A tryptophan on a β-strand is the landmark of this site on the DUF4291 domain-containing protein from Paenibacillus, a surface that also takes in helices and loops rich in lysine and arginine. The binder is a nanobody, and residues are numbered sequentially along each chain, not by an antibody scheme. All the structures and binding outcomes here come from computation, and none has been measured.

Target sequence: MKRVPTYKGFYAKYTDRYVTVYQAFNHLIADEIMDKKTFGPSFKLDRMTWIKPSFLWMMHRSGWGSKNDQERILSIDLSREGFDYILSKAVLTKYKPKIHGSSAEWKAMLSESDVVCQWDPDRDIYGNKLDRRAIQLGLRGEAVQKYVNDWIHTINDITDMVHDCKRQISHGSFNSDLLPVEREYHTN

Starting nanobody: QVQLVESGGGMVQPGGSLRLSCAASGFTFDDYYMSWVRRAPGKGPEWVSTISYVGVLISYADSVKGRFTISRDNAKNTLYLQMNSLKPEDTALYYCTADPEDSSNYEGLGPDYWGQGTQVTVSS

Computed backbone of the complex, before any changes:
């Protein structure tokens, strides 16, 4: 029996004004971002880019910054309004009959959307699946333009912190205070 | 356990066509974005094209738009690349790649799984 992932919500670090998301990049893209305080020419505005609210999912995805072209981990604070807009526009990358009705309508909606999403199990510090879910949000077209130009408030390079966390985990001395404090995300 | 096996490469004259195939096994094919990445002699990897789970989202590098067509057959766990109007600069080792999300903004270096590649040579 195949289970369809549930939409029970996700955890994120956020305040009344900002939501933190993560992206992993190569050194060239990350260096340009940190120099310019915004995305530089090596980042392709006409391609899809993914943002991830779950820190530990980002660590799982990037191998704690060890994978090629995911060596730099950026923490990006978005306006709540921008993030909630992204959520409101998101179309699932997989057809779910109970959500979408007809497959043809879903395909049309997905092909025209600037925002897509997918759900995965969230992860603990060892990479084990948790019962809670993590959302991945894919931005393209106008959504990428608004993300880069309008919605980003702060960008931090957290690569050194990520490496420190991984080192501590490997040595059995992990200080959980290094993890961002995440809570269930609620719009408004 | 994961295998991606490319085939269909070969030698062809400029203006010719080739169709590459990639047979996938060891994972749930429908849960992965599939891509083609190429590596020309003496150069780094170059992302060519990406196709989403059921083929709804498709993208191409500017250098191949209008000439190459990516497709997938999920019933056969197979990825395809139809290459038309081939140019000498298309000469490269072509890799089939799989990733749970679109990795095209990494210039094709980020995918979780890679095949061994199939050689395409375009020369007079």
């Amino acid at each position: 029996m195949k289970r369809v992932p549930t939409y029970k919500g996700f955890y994120a670090k956020y305040t009344d004004r900002y939501v933190t998301v993560y992206q992993a990049f190569n050194h060239l893209i990350a260096d340009e971002i940190m120099d310019k305080k915004t995305f530089g020419p090596s980042f392709k505005l006409d391609r899809m880019t993914w943002i991830k609210p779950s820190f530990l999912w980002m660590m799982h995805r990037s191998g704690w910054g060890s994978k090629n072209d995911q060596e730099r981990i950026l923490s990006i604070d978005l306006s709540r309004e921008g993030f909630d807009y992204i959520l409101s526009k998101a179309v699932l990358t997989k057809y779910k009959p109970k959500i979408h009705g007809s497959s043809a309508e879903w395909k049309a909606m997905l092909s025209e959307s600037d925002v897509v999403c997918q759900w995965d199990p969230d992860r603990d510090i060892y990479g084990n699946k948790l019962d809670r879910r993590a959302i991945q949000l894919g931005l393209r077209g106008e959504a990428v333009q608004k993300y880069v130009n309008d919605w980003i408030h702060t960008i931090n390079d957290i690569t050194d912190m990520v490496h420190d966390c991984k080192r501590q985990i490997s040595h059995g001395s992990f200080n959980s205070d290094l993890l961002p404090v995440e809570r269930e995300y609620h719009t408004n | 356990q994961v295998q991606l096996v490319e085939s269909g490469g070969g030698m062809v004259q400029p203006g010719g066509s080739l169709r590459l195939s990639c047979a996938a096994s060891g994972f749930t094919f429908d849960d992965y974005y599939m891509s083609w990445v190429r590596r020309a002699p003496g150069k780094g990897p170059e992302w060519v094209s990406t196709i989403s789970y059921v083929g709804v989202l498709i993208s191409y590098a500017d250098s191949v738009k209008g000439r190459f067509t990516i497709s997938r057959d999920n019933a056969k766990n197979t990825l395809y690349l139809q290459m038309n109007s081939l140019k000498p600069e298309d000469t490269a080792l072509y890799y089939c790649t799989a990733d749970p999300e679109d990795s095209s903004n990494y210039e094709g270096l980020g995918p979780d799984y890679w095949g061994q590649g199939t050689q395409v040579t375009v020369s007079s």

Each mutant makes one change to the parent, meaning the best design so far. The first is Asn105→Tyr in CDR3, where the asparagine rests against the target's Phe43 and Lys44 and hydrogen bonds to the Lys44 backbone. The mutant is predicted to bind far worse. It cannot be placed on the target with confidence, so its contacts are unknown, but a rigid aromatic ring may be too bulky beside this loop.

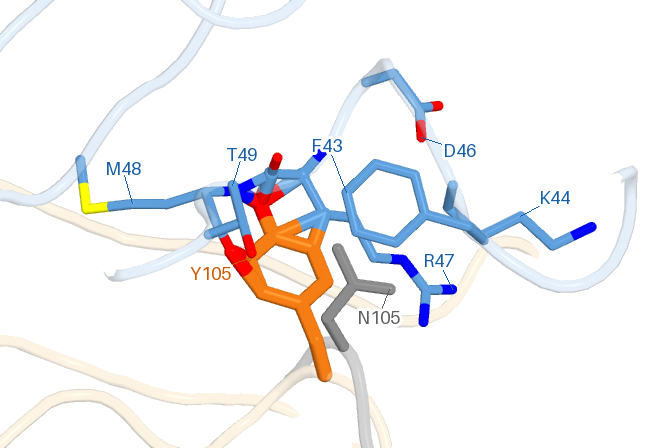
Asn105→Tyr, with the old side chain in gray, the new one in orange, and target residues including Phe43, Lys44 and Arg47 in blue. Each close-up shows one of several predicted models, with close polar atoms joined by dashes; the description keeps to bonds found in a majority of the models.

Gly110→Ala adds a methyl group to a CDR3 residue that only grazes the target's Asn68, Asp69 and Gln70. Predicted binding is reduced, and the starting design remains the parent. Again no reliable arrangement of the complex emerges. Glycine can adopt backbone angles that are costly for other residues, and the loop may need that freedom or simply lack room for a side chain.

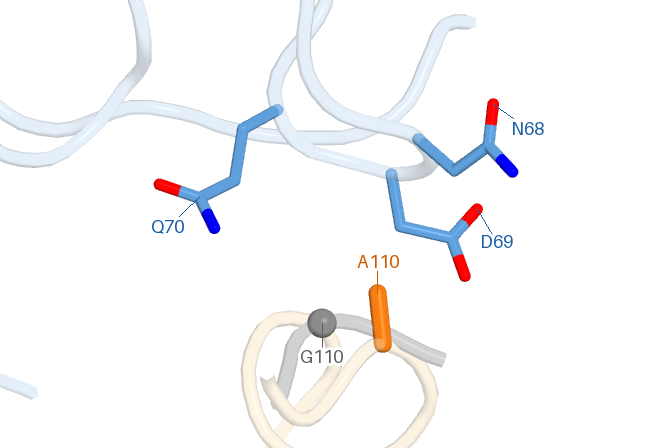
Gly110→Ala beside the target's Asn68, Asp69 and Gln70.

In CDR2, Tyr53→Gln replaces a ring that lies against the target's Thr93 and Lys94 and hydrogen bonds to its Gln118. This change is predicted to be advantageous, and the mutant becomes the parent. Glutamine keeps the bond to Gln118 and trades the ring's packing for a hydrogen bond to Thr93, while the binder's Asp102 stops packing against the target's Trp50. A smaller polar side chain seems to suit these polar neighbors better.

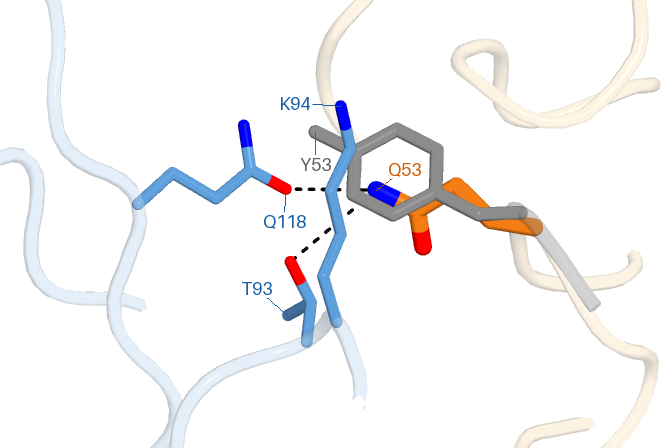
Tyr53→Gln with the target's Thr93, Lys94 and Gln118.

Asn105→Gln lengthens a side chain that, in this parent, touches the target's Phe43, Lys44 and Arg47 and bonds to the Lys44 backbone. The mutant is predicted to bind far more tightly and takes over as parent. Glutamine retains these contacts except the one with Arg47. Elsewhere, interactions seen in the starting design return: the binder's Glu101 packs against the target's Arg61, and the binder's Tyr106 bonds to the backbone of the target's Ala24. The local contacts hardly explain so large a gain, though the extra reach may let the rest of CDR3 settle better.

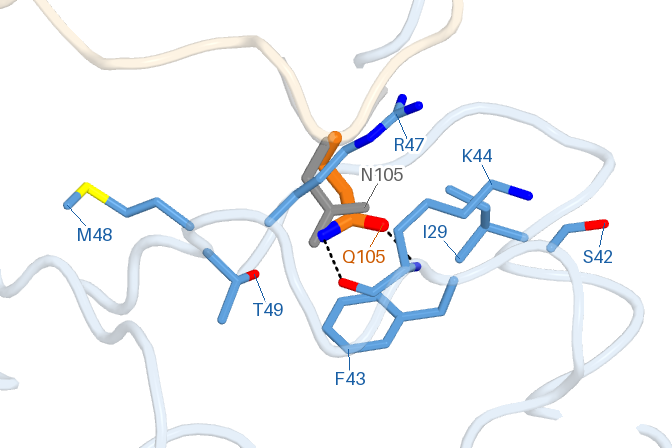
Asn105→Gln among target residues including Phe43, Lys44 and Arg47.

Glu101→Trp removes a CDR3 acid that lies against the target's Trp50 and Arg61 and forms salt bridges with its Lys52 and Arg61. The change is predicted to be damaging and is dropped. The new ring touches the target's Trp50, Trp57, Arg61 and Gln136, but the salt bridges are gone. Broader packing apparently cannot replace charge pairing in this basic patch.

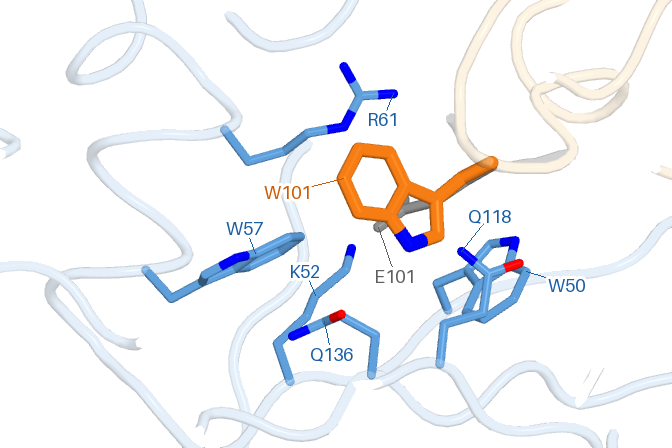
Glu101→Trp with target residues including Trp50, Lys52, Trp57 and Arg61.

In CDR1, Asp31→Gly deletes a side chain that forms a salt bridge with the target's Lys94. Predicted binding is essentially unchanged, and the parent keeps its aspartate. Glycine makes no lasting contact, the binder's Ser104 gains packing with the target's Arg47, and the binder's Val56 loses it with the target's Trp106. This salt bridge seems to contribute little, as is common when water competes for both charges.

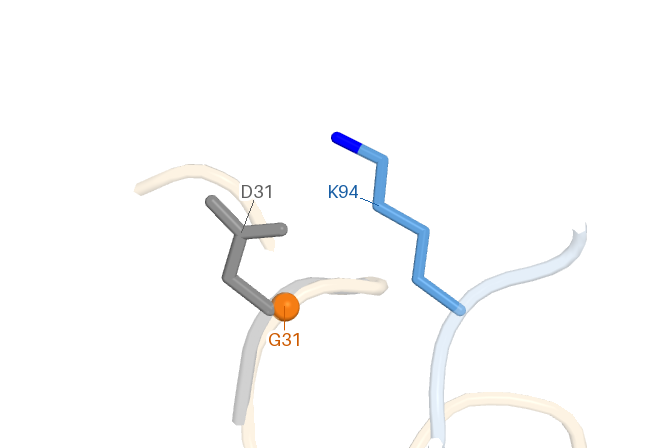
Asp31→Gly near the target's Lys94.

Val56→Trp enlarges a CDR2 residue that sits on a target helix, against Trp106, Lys107, Leu110 and Ser111. The mutant is predicted to bind more weakly, so valine stays. Tryptophan keeps the helix contacts except Ser111, and the binder's Asp30 gains a backbone hydrogen bond to the target's Lys94. The large ring probably fits the helix surface less snugly than compact valine.

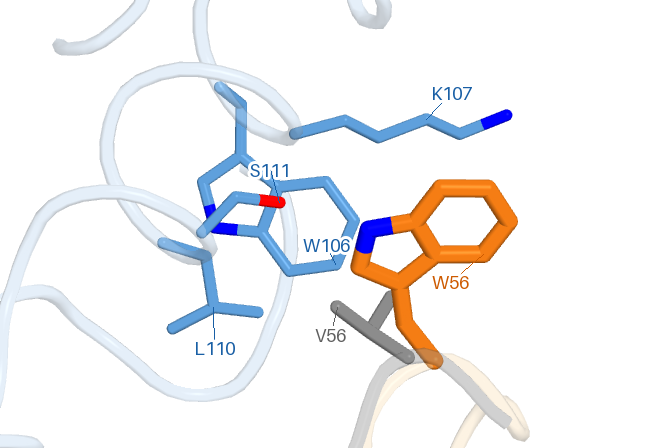
Val56→Trp against the target's Trp106, Lys107, Leu110 and Ser111.

Gln53→His exchanges the glutamine that hydrogen bonds to the target's Thr93 and Gln118. It is predicted to be tolerated, with no clear gain, and is not carried forward. Histidine bonds to the Thr93 backbone and leans on the target's Lys94, giving up the bond to Gln118. Both glutamine and histidine are smaller than tyrosine and bond to Thr93, which may be why they fare alike.

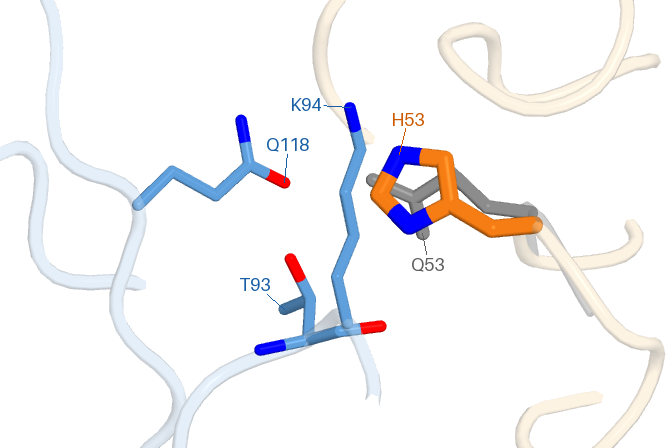
Gln53→His with the target's Thr93, Lys94 and Gln118.

Back in CDR3, Ser104→Pro alters a residue whose backbone hydrogen bonds to the target's Arg47. Predicted binding is sharply reduced, and serine is retained. Proline preserves that bond and packs against the target's Arg47 and Met48. Farther along the loop, however, the binder's Tyr106 loses the target's Ala24 and Phe25, and the binder's Glu107 loses its salt bridge with Arg47. Proline restricts the backbone and may pull these neighbors out of position.

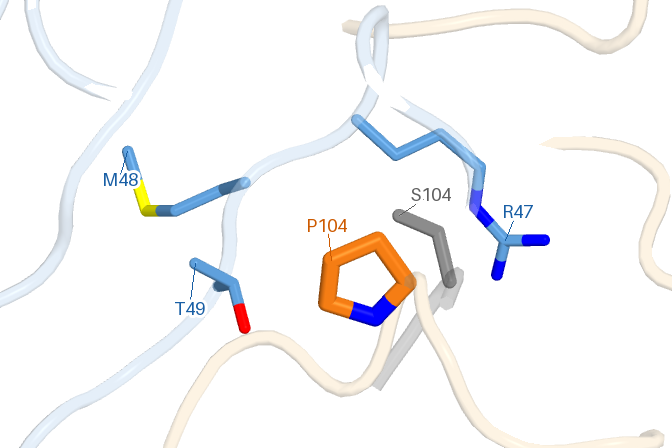
Ser104→Pro beside the target's Arg47, Met48 and Thr49.

Asp112→Ile puts a hydrophobic side chain in place of a CDR3 acid paired with the target's Arg61 and Lys67. The change is predicted to be harmless but no real help, so the parent stands. Isoleucine only brushes Arg61. The binder's Leu57 and Ser104 pick up contacts with the target's Arg140 and Arg47, while other binder residues lose contacts with the target's Thr93, Trp106 and Asp69. These shifts may offset one another, and the salt bridges here appear dispensable.

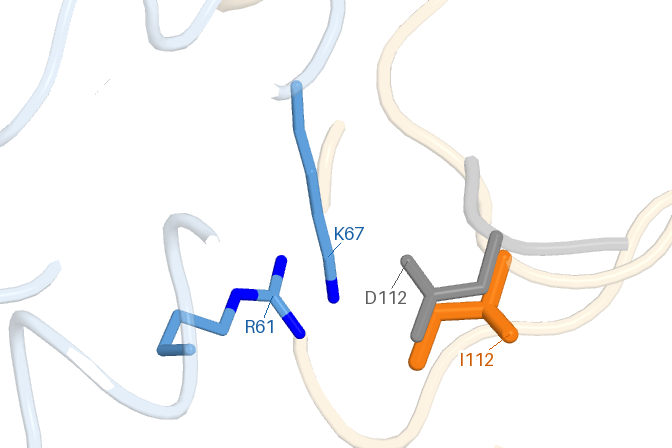
Asp112→Ile near the target's Arg61 and Lys67.

Val56→Leu is a more modest enlargement of the valine resting on the target's Trp106, Lys107, Leu110 and Ser111. It is predicted to be harmful and is set aside. Leucine, like tryptophan, misses Ser111. The binder's Glu101 also stops packing against the target's Arg61, although the binder's Leu57 and Ser104 gain contacts with the target's Arg140 and Arg47. Together, the two replacements suggest that this helix prefers a short, β-branched side chain.

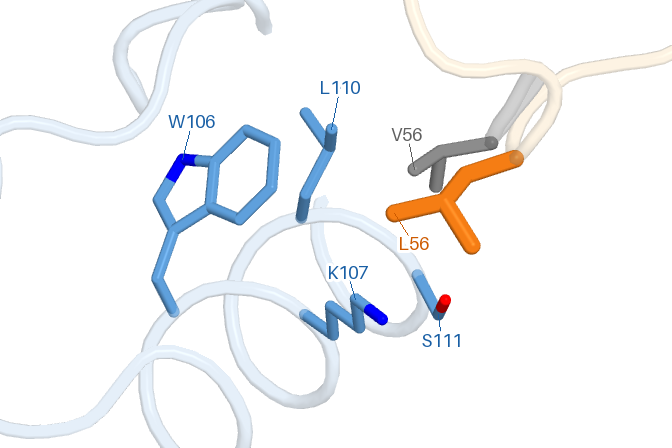
Val56→Leu against the target's Trp106, Lys107, Leu110 and Ser111.

In CDR1, Tyr33→Trp widens an aromatic residue that lies against the target's Trp50. The mutant is predicted to bind better and becomes the parent. Tryptophan still touches Trp50, extends to the target's Met48 and hydrogen bonds to its Gln118. The target's Lys94 also gains a salt bridge with the binder's Asp30 and packing with the binder's Gln53. The indole probably helps by offering both a broader nonpolar face and a hydrogen bond donor.

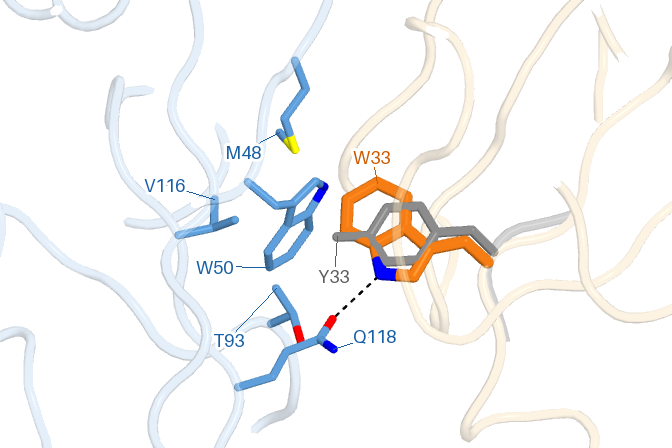
Tyr33→Trp with target residues including Met48, Trp50 and Gln118.

Gln105→Met takes the amide from a residue that touches the target's Phe43 and Lys44 and bonds to the Lys44 backbone. Predicted binding is about the same, and glutamine stays. Methionine loses the hydrogen bond but packs against the target's Phe43, Lys44 and Arg47. Given the results with short asparagine and bulky tyrosine, length and flexibility seem to matter more here than the bond itself.

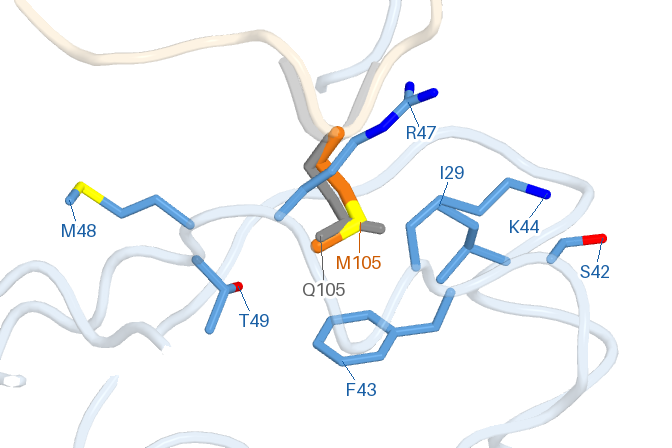
Gln105→Met among target residues including Phe43, Lys44 and Arg47.

Next door in the binder, Tyr106→Trp replaces a ring that bonds to the backbone of the target's Ala24 and rests on its Phe25 and Asp69. This is predicted to be tolerated without benefit, so tyrosine is kept. The new ring lies against the target's Asp69 and Gln70, and the binder's Gly108 gains a backbone hydrogen bond to Asp69. The new contacts plausibly compensate for the lost ones.

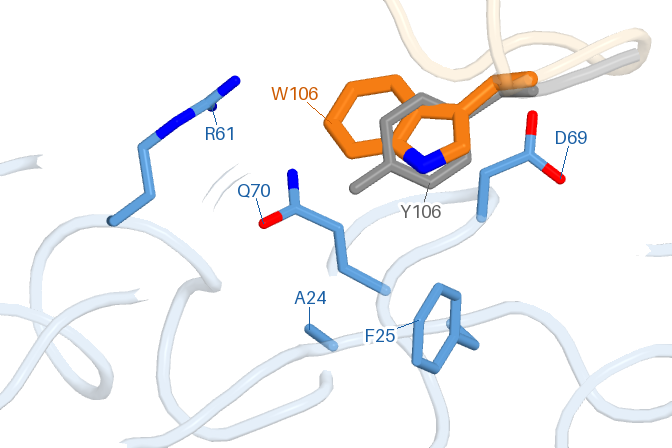
Tyr106→Trp with target residues including Ala24, Phe25, Asp69 and Gln70.

Asp102→Trp enlarges a CDR3 residue that, in this parent, packs against the target's Met48 and Trp50 and makes a backbone hydrogen bond to Trp50. The mutant is predicted to bind far more weakly and is discarded. The bond and the Met48 contact survive, but packing with Trp50 is lost. The binder's Tyr106 also loses its bond to the target's Ala24, while the binder's Gln105 picks up the target's Thr49. The bulky ring may displace the loop, though loss of the charge could contribute too.

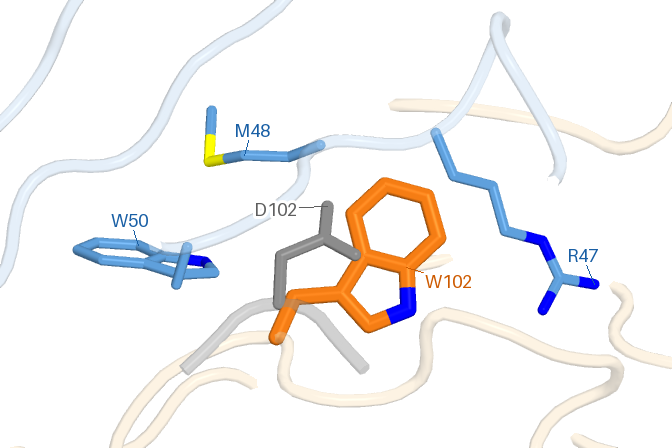
Asp102→Trp beside the target's Arg47, Met48 and Trp50.

The best design overall carries Tyr33→Trp, Tyr53→Gln and Asn105→Gln. It is predicted to bind far better than the starting nanobody, and its interface is modelled with confidence.

Final nanobody: QVQLVESGGGMVQPGGSLRLSCAASGFTFDDYWMSWVRRAPGKGPEWVSTISQVGVLISYADSVKGRFTISRDNAKNTLYLQMNSLKPEDTALYYCTADPEDSSQYEGLGPDYWGQGTQVTVSS

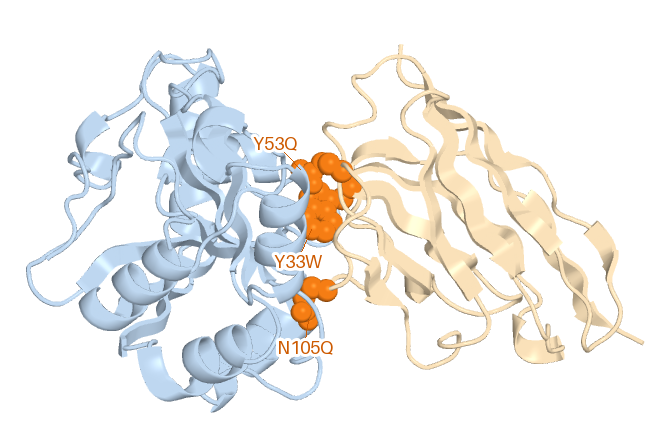
The whole final complex, with the target in pale blue, the binder in pale orange and the side chains that differ from the start as orange spheres.

Against this target, the predictions favor a binder that gathers around the target's Trp50, with a broad aromatic side chain at binder position 33, a small aspartate at 102, and a glutamate at 101 to pair with the target's Lys52 and Arg61. They favor a long, flexible glutamine or methionine at 105, a moderately sized polar glutamine or histidine at 53, and a compact valine at 56 against the helix. The binder's acids at 31 and 112 appear individually optional, and position 106 accepts tyrosine or tryptophan. The predictions argue against large rings at 101, 102 and 105, bigger side chains at 56, and changes that constrain the CDR3 backbone, such as proline at 104 or alanine in place of glycine at 110.